# Nanobody design against a YecA family protein

The target is a YecA family protein from Ramlibacter albus, possibly a single domain of it.

Target sequence: MEQEMLSTVDGYRAMVFFIEHLFEMTRSDDLAGILGGLQVAADGRPMDPAAWTDWLDAVSRARLNSHSDEL

Starting nanobody, numbered sequentially along the chain: EVQLVESGGGLVRAGGSLRLSCAASLRLDSSGIFNVGWFRQDPGKEREFVAAIILIGGYTSYPDSVKGRFTISKDNARNAVYLQMNNLKPEDTAVYYCAVGRGFVLVEEEYDYWGQGTQVTVSS

Backbone model:
């Protein structure tokens, strides 16, 4: 079975789209504020370098908890 | 179906100013996640991002090439978005397009509706 893989950039954008969905469902002011800090610039990169750093830390944490392969 | 109409283009000397307007047939408000972008293109070249405003929160974005010279804004009463272009340079000459997309991701592929464009020509 093939694993579906996303680049770290595509993963970040997927996270933004997911939070956009939650905002549309709830209209939470807190989510709008969070989304403002997570913007993706026109070049496809996160606008705020700090958000990018935090994202990579989260990706690293998720990868350390992965048990999909022992090889 | 959304229709977008740009206006305010024209011929101006270097150092001058123009204000572009984008009028939409759809009410652009906070009922959806909308952003409005401006792009520009010379014939035979790739389209270039110029500015965007995310209507929820009013967040704006500009590339370095126009930052400090161009300002995007929203007029809720007129349901219009403006691009104020100051200190214009010959390299700003292009067809300028208004575009509407959704969300907080400002890449060109996220813009679903495009205007026909308005010519801006900056003479030296």
């Amino acid at each position: 079975m093939e694993q579906e893989m996303l680049s770290t950039v595509d993963g970040y954008r997927a996270m933004v789209f997911f939070i956009e969905h939650l905002f549309e469902m709830t209209r939470s002011d807190d989510l709008a504020g969070i989304l403002g800090g997570l913007q993706v610039a026109a070049d496809g990169r996160p606008m705020d370098p700090a958000a990018w750093t935090d994202w990579l830390d989260a990706v690293s944490r998720a990868r350390l908890n992965s048990h999909s392969d022992e090889l | 179906e959304v229709q977008l109409v740009e206006s305010g283009g024209g011929l101006v000397r270097a150092g001058g100013s123009l204000r572009l307007s984008c009028a939409a047939s759809l009410r652009l408000d906070s009922s959806g996640i909308f952003n409005v972008g401006w792009f520009r293109q010379d014939p035979g070249k790739e389209r270039e991002f110029v500015a965007a405003i995310i209507l929820i929160g009013g967040y704006t974005s500009y590339p370095d090439s126009v930052k400090g010279r161009f300002t995007i804004s929203k007029d809720n009463a007129r349901n219009a978005v403006y691009l104020q272009m100051n200190n214009l340079k010959p390299e700003d000459t292009a067809v300028y397009y208004c575009a509407v997309g959704r969300g907080f991701v400002l890449v060109e592929e996220e813009y679903d509706y495009w205007g026909q464009g308005t010519q801006v020509t900056v003479s030296s």

All structures here are computed, and each mutation's effect is inferred from the modelled interface rather than measured.

## 1. F104L

In the starting design, our first reference, CDR3 residue F104 lies against the target's E20, L35, G36 and Q39, and its backbone hydrogen-bonds to E20 and V40. The F104L variant is predicted to bind much worse, with no reliable placement on the target. Leucine is still hydrophobic, so the site probably needs the shape of the flat ring as well.

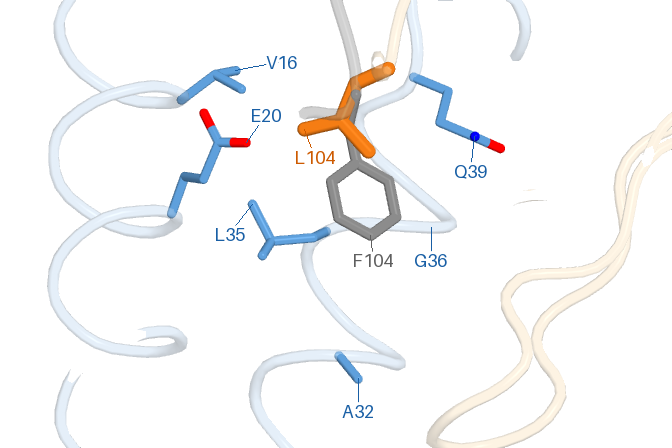
F104L near target E20, L35, G36 and Q39, with the old side chain gray, the new one orange and target residues blue. Only one of the repeated predictions is pictured each time, with dashes for its possible hydrogen bonds; the text goes by what most predictions agree on, which may be fewer bonds.

## 2. G103H

G103, in CDR3, only grazes the target's E20. G103H greatly strengthens the predicted interaction and becomes the reference. The histidine rests against target F17 and E20 and hydrogen-bonds to E20, so a ring with polar nitrogens seems to suit this aromatic and acidic pair. Elsewhere, binder L106 gains target A42, while binder S30 loses its hydrogen bond to R27 and V105 its contact with V16.

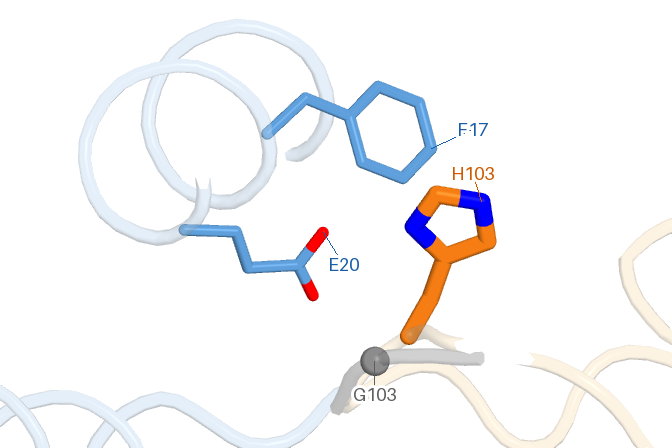
G103H beside target F17 and E20.

## 3. L106F/E110K

In CDR3, L106 pairs its backbone with target V40 and covers A41 and A42, while E110 brushes target R13 and F17. With L106F/E110K, predicted affinity falls sharply, and the model finds no convincing complex. The ring may be too bulky, or the lysine may be repelled by R13.

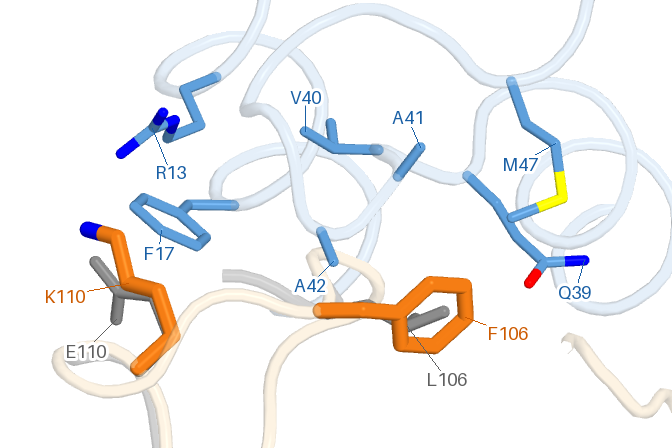
L106F/E110K overlaid on the reference pose, near target R13, F17, V40, A41 and A42.

## 4. I33K/F104M

CDR1 residue I33 contacts the target helix at E20, F23 and E24, and F104 sits between target E20 and Q39. Predicted affinity for I33K/F104M is badly compromised. No dependable binding mode emerges. Lysine might complement the glutamates, but the pair gives up both a branched hydrophobic group and the central ring, and either could matter.

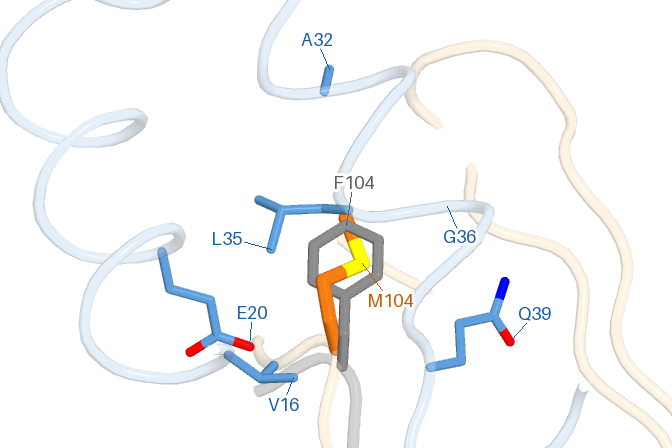
F104M among target E20, L35, G36 and Q39.

## 5. H103G/E110F

Binder H103 touches target F17 and hydrogen-bonds to E20, while E110 is at the edge of R13 and F17. This variant is expected to bind far more weakly. F110 reaches F17, but G103 hardly meets E20, and binder L106 loses target A41 and A42. Given variant 2, removing the histidine is the likely cause.

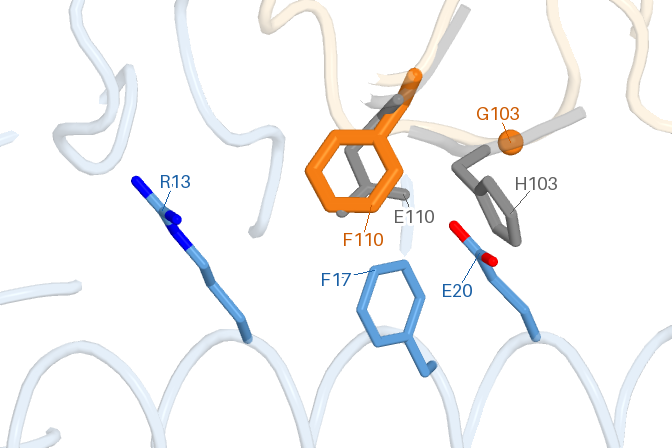
H103G/E110F with target R13, F17 and E20.

## 6. R102Y/V105I

In CDR3, R102 has only glancing contact with target E20 and E24, and V105 sits against target R13, F17 and V40. R102Y/V105I greatly weakens the modelled interaction, leaving the binder's position uncertain. Removing a positive charge near the glutamates could be costly, though this variant cannot separate the mutations.

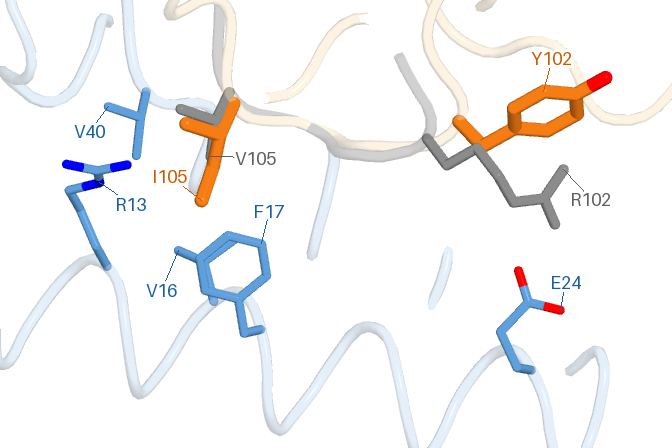
R102Y/V105I with target R13, V16, F17, E24 and V40.

## 7. G32Q/V105I

G32, in CDR1, skims target R27, and V105 again starts against target R13, F17 and V40. With G32Q/V105I, predicted affinity climbs, and both mutations enter the reference. Q32 stays marginal to R27, while I105 contacts V16, F17 and V40. Its extra carbon may fill this hydrophobic patch better, although neither mutation is tested alone. The result also points to R102Y as the likelier problem in variant 6.

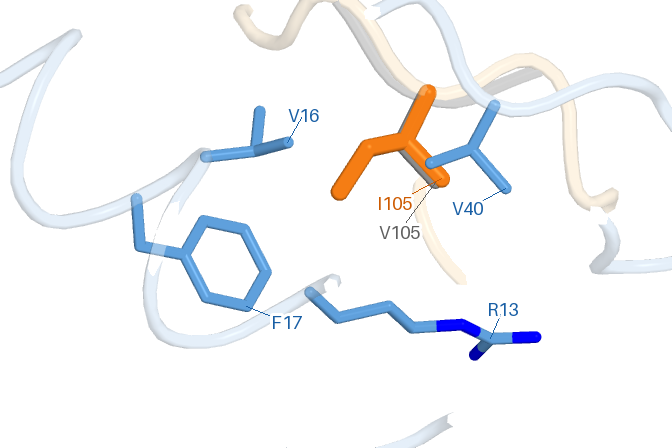
V105I among target R13, V16, F17 and V40.

## 8. I33L/V107F

Binder I33 lies against target E20 and F23, and CDR3 residue V107 lightly touches target R13, V40, A41, A42 and G44. Computed affinity for I33L/V107F is severely reduced, and the complex is not reliably modelled. A phenyl ring may crowd the target loop, or leucine's different branching may fit the helix poorly.

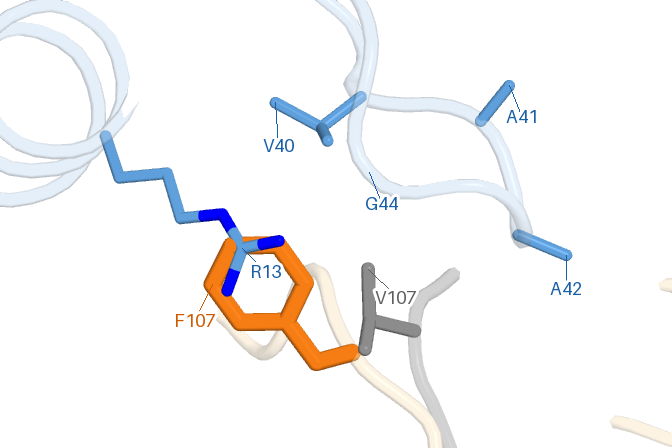
V107F overlaid on the reference pose, near target R13, V40, A41, A42 and G44.

## 9. R102H/F104M

Binder R102 now grazes only target E20, while F104 keeps its contacts with E20, L35, G36 and Q39. This variant is predicted to bind much worse. H102 remains peripheral, and M104 keeps the backbone hydrogen bonds but loses G36. Binder I56 also loses target A32. A flexible methionine may replace the ring poorly, and the reduced charge at 102 could contribute.

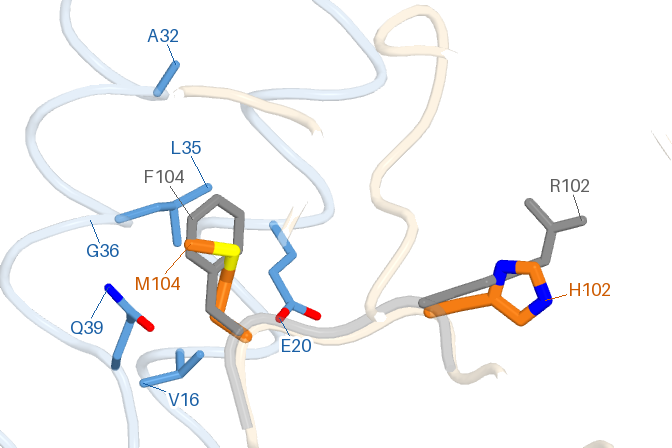
R102H/F104M with target E20, A32, L35, G36 and Q39.

## 10. I33T/E110D

Binder I33 rests against target E20 and F23, and E110 just reaches target F17. I33T/E110D weakens the predicted interaction by a large margin. The model cannot settle on a placement. Both side chains shrink, and since I33 makes the closer contacts, less hydrophobic cover for F23 is a plausible cause.

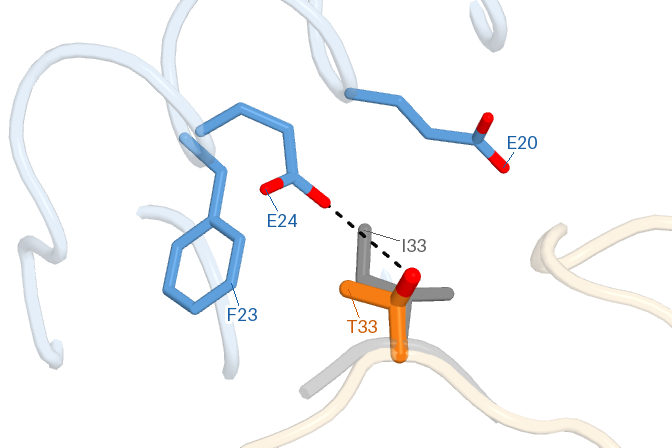
I33T beside target E20, F23 and E24.

## 11. I54H/I56L

In CDR2, I54 contacts target Q39, and I56 contacts target F23 and A32. With I54H/I56L, modelled affinity drops steeply. H54 hydrogen-bonds to Q39, L56 keeps the same partners, and binder I33 gains target E24, but F104 no longer packs against E20. The new hydrogen bond may come at the cost of a disturbed central fit.

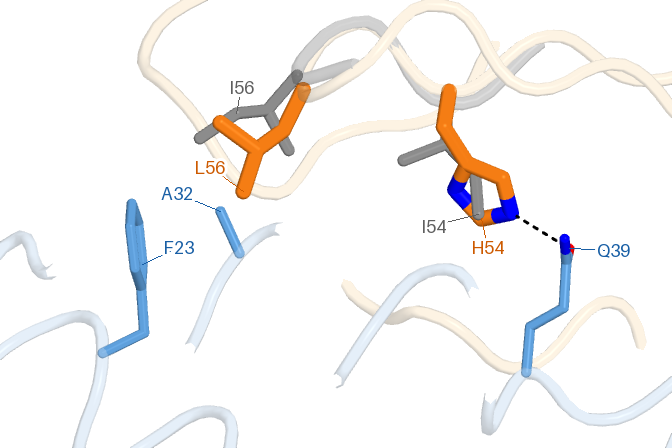
I54H/I56L with target F23, A32 and Q39.

## 12. Y59H/L106I

CDR2 residue Y59 covers target G36 and Q39, while L106 pairs its backbone with target V40 and touches A41 and A42. Expected affinity for Y59H/L106I is much lower. I106 retains those contacts, but H59 reaches only G36, and binder I56 loses target A32. The smaller ring at 59 is the more visible defect, though isoleucine may also contribute.

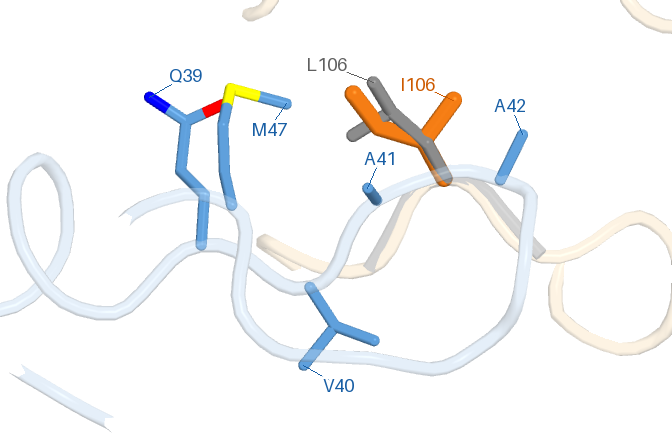
L106I near target Q39, V40, A41, A42 and M47.

## 13. S61G/E110S

S61, in CDR2, lightly touches target Q39 and M47, and E110 brushes target F17. This variant is predicted to bind worse. G61 keeps only faint contact with M47, and S110 has no consistent partner, although binder V107 settles against target A42. Trimming these peripheral side chains probably removes a little useful surface.

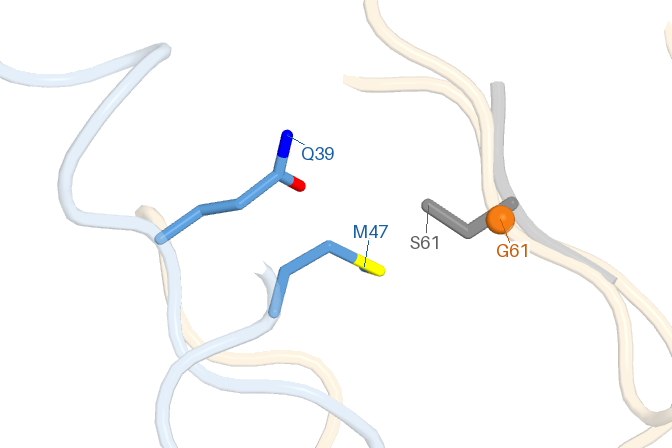
S61G beside target Q39 and M47.

## 14. V107T/E110L

Binder V107 sits loosely by target R13 and the loop from V40 to G44, and E110 is at the fringe of F17. V107T/E110L strengthens the predicted interaction, and both mutations are carried forward. T107 rests against A42 and L110 against F17, while binder I105 gains target R13 and I56 loses A32. Leucine plausibly suits the aromatic surface better than a carboxylate, but the credit cannot be divided between the mutations.

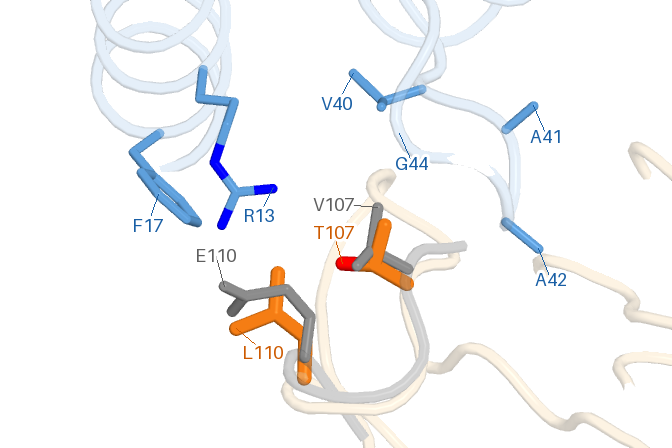
V107T/E110L with target R13, F17, V40, A41 and A42.

## 15. I54L/F104W

Binder I54 touches target Q39, and F104 occupies its site among E20, L35, G36 and Q39. With I54L/F104W, computed affinity falls a long way. L54 still meets Q39, and W104 keeps the backbone hydrogen bonds, gaining target F23 but losing G36. The larger ring may sit differently in the site, though the change at 54 could also matter.

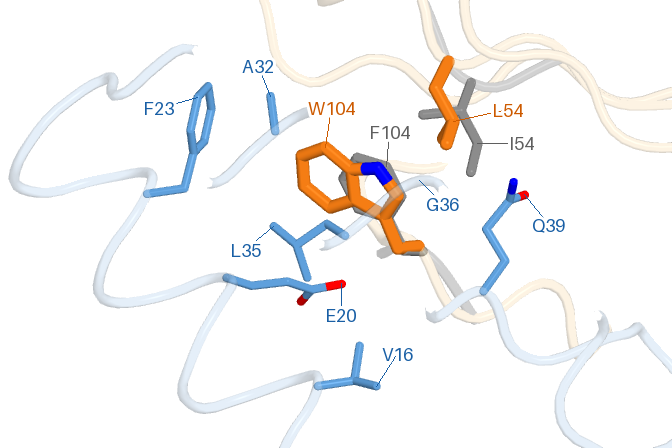
I54L/F104W with target E20, F23, L35, G36 and Q39.

## 16. I33W/H103V

Binder I33 contacts target E20, F23 and E24, and H103 bridges target F17 and E20. Predicted affinity for I33W/H103V is heavily compromised, with no trustworthy model of the complex. Valine cannot make the histidine's side-chain hydrogen bond, and tryptophan may be too large against the helix.

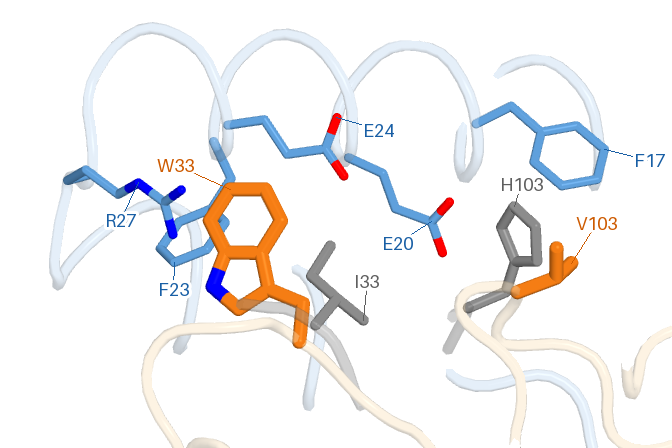
I33W/H103V overlaid on the reference pose, near target F17, E20, F23 and E24.

## 17. Q32L/F104I

Binder Q32 skims target R27, while F104 lies against target E20, L35, G36 and Q39. This variant is expected to bind far worse. L32 makes closer contact with R27. I104 keeps the backbone hydrogen bonds and reaches target V16 and L38, but no longer packs against E20 or G36. The new contacts apparently do not replace those of the ring, although Q32L may share the blame.

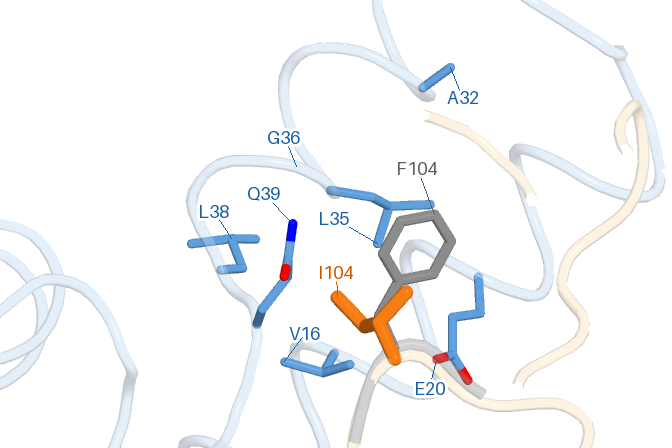
F104I among target V16, E20, L35, G36, L38 and Q39.

## 18. Y59L/F104S

Binder Y59 and F104 both cover target G36 and Q39, and F104 also meets E20 and L35. Y59L/F104S sharply weakens the modelled interaction. The binder has no well-defined placement, probably because both aromatic rings are gone from the same patch.

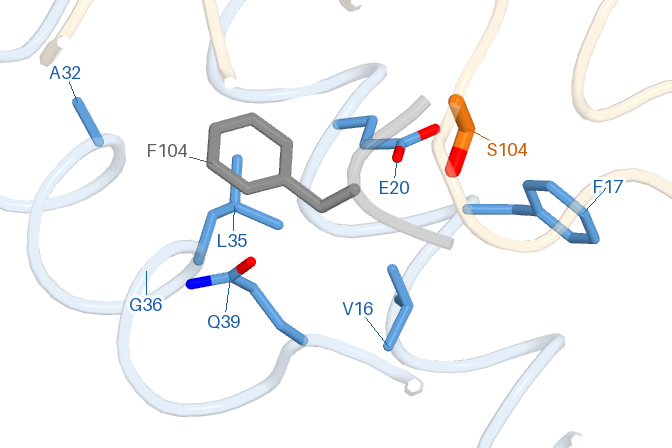
F104S overlaid on the reference pose, near target E20, L35, G36 and Q39.

## 19. F104L/T107I

Binder F104 sits among target E20, L35, G36 and Q39, and T107 touches target A42. With F104L/T107I, predicted affinity plunges, and no credible complex results. F104L alone behaved this way in variant 1, so little can be concluded about T107I.

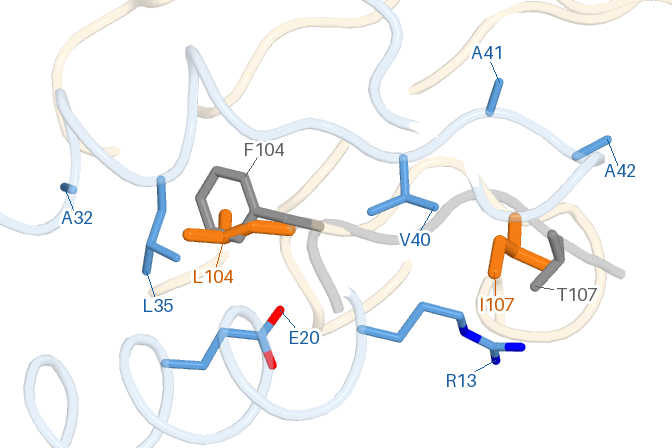
F104L/T107I with target E20, L35, V40, A41 and A42.

## Final design and what the target favors

The best design is variant 14, which carries G32Q/G103H/V105I/V107T/E110L. It is predicted to bind far better than the starting nanobody, and its interface is modelled with confidence.

Final sequence: EVQLVESGGGLVRAGGSLRLSCAASLRLDSSQIFNVGWFRQDPGKEREFVAAIILIGGYTSYPDSVKGRFTISKDNARNAVYLQMNNLKPEDTAVYYCAVGRHFILTEELYDYWGQGTQVTVSS

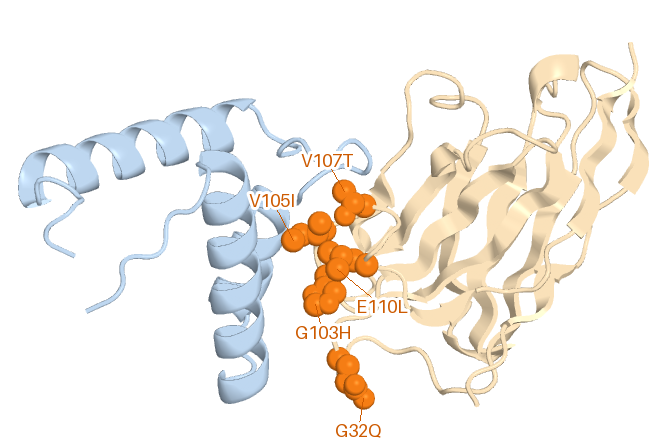
The final complex, with the target pale blue, the binder pale orange and side chains that differ from the start as orange spheres.

The predictions favor an interface built on binder positions 103 to 106. Histidine at 103, the only isolated gain, offers a ring to target F17 and a hydrogen bond to E20. Position 104 favors phenylalanine: every variant with a smaller, aliphatic or larger residue there fares much worse, although only leucine is tested alone. Isoleucine at 105 suits the hydrophobic patch of target V16, F17 and V40. Leucine at 106 covers target A41 and A42, and the backbones of 104 and 106 hydrogen-bond to V40.

Around this core, the models favor a compact threonine at 107 by target A42 and leucine at 110 against F17. In the final model, binder E109 forms a salt bridge with target R13, S31 makes a backbone hydrogen bond to R27, and framework F49 touches A42. Evidence from paired mutations supports keeping the binder's I33 and I56 against target F23, I54 and Y59 against Q39, and R102 near the acidic helix face.

The predictions argue against replacing the rings at 59, 103 or 104, and more tentatively against adding bulk at 33, 106 or 107 or a positive charge at 110. Even a conservative swap or a new hydrogen bond can accompany a large predicted loss when the fit around F104 changes.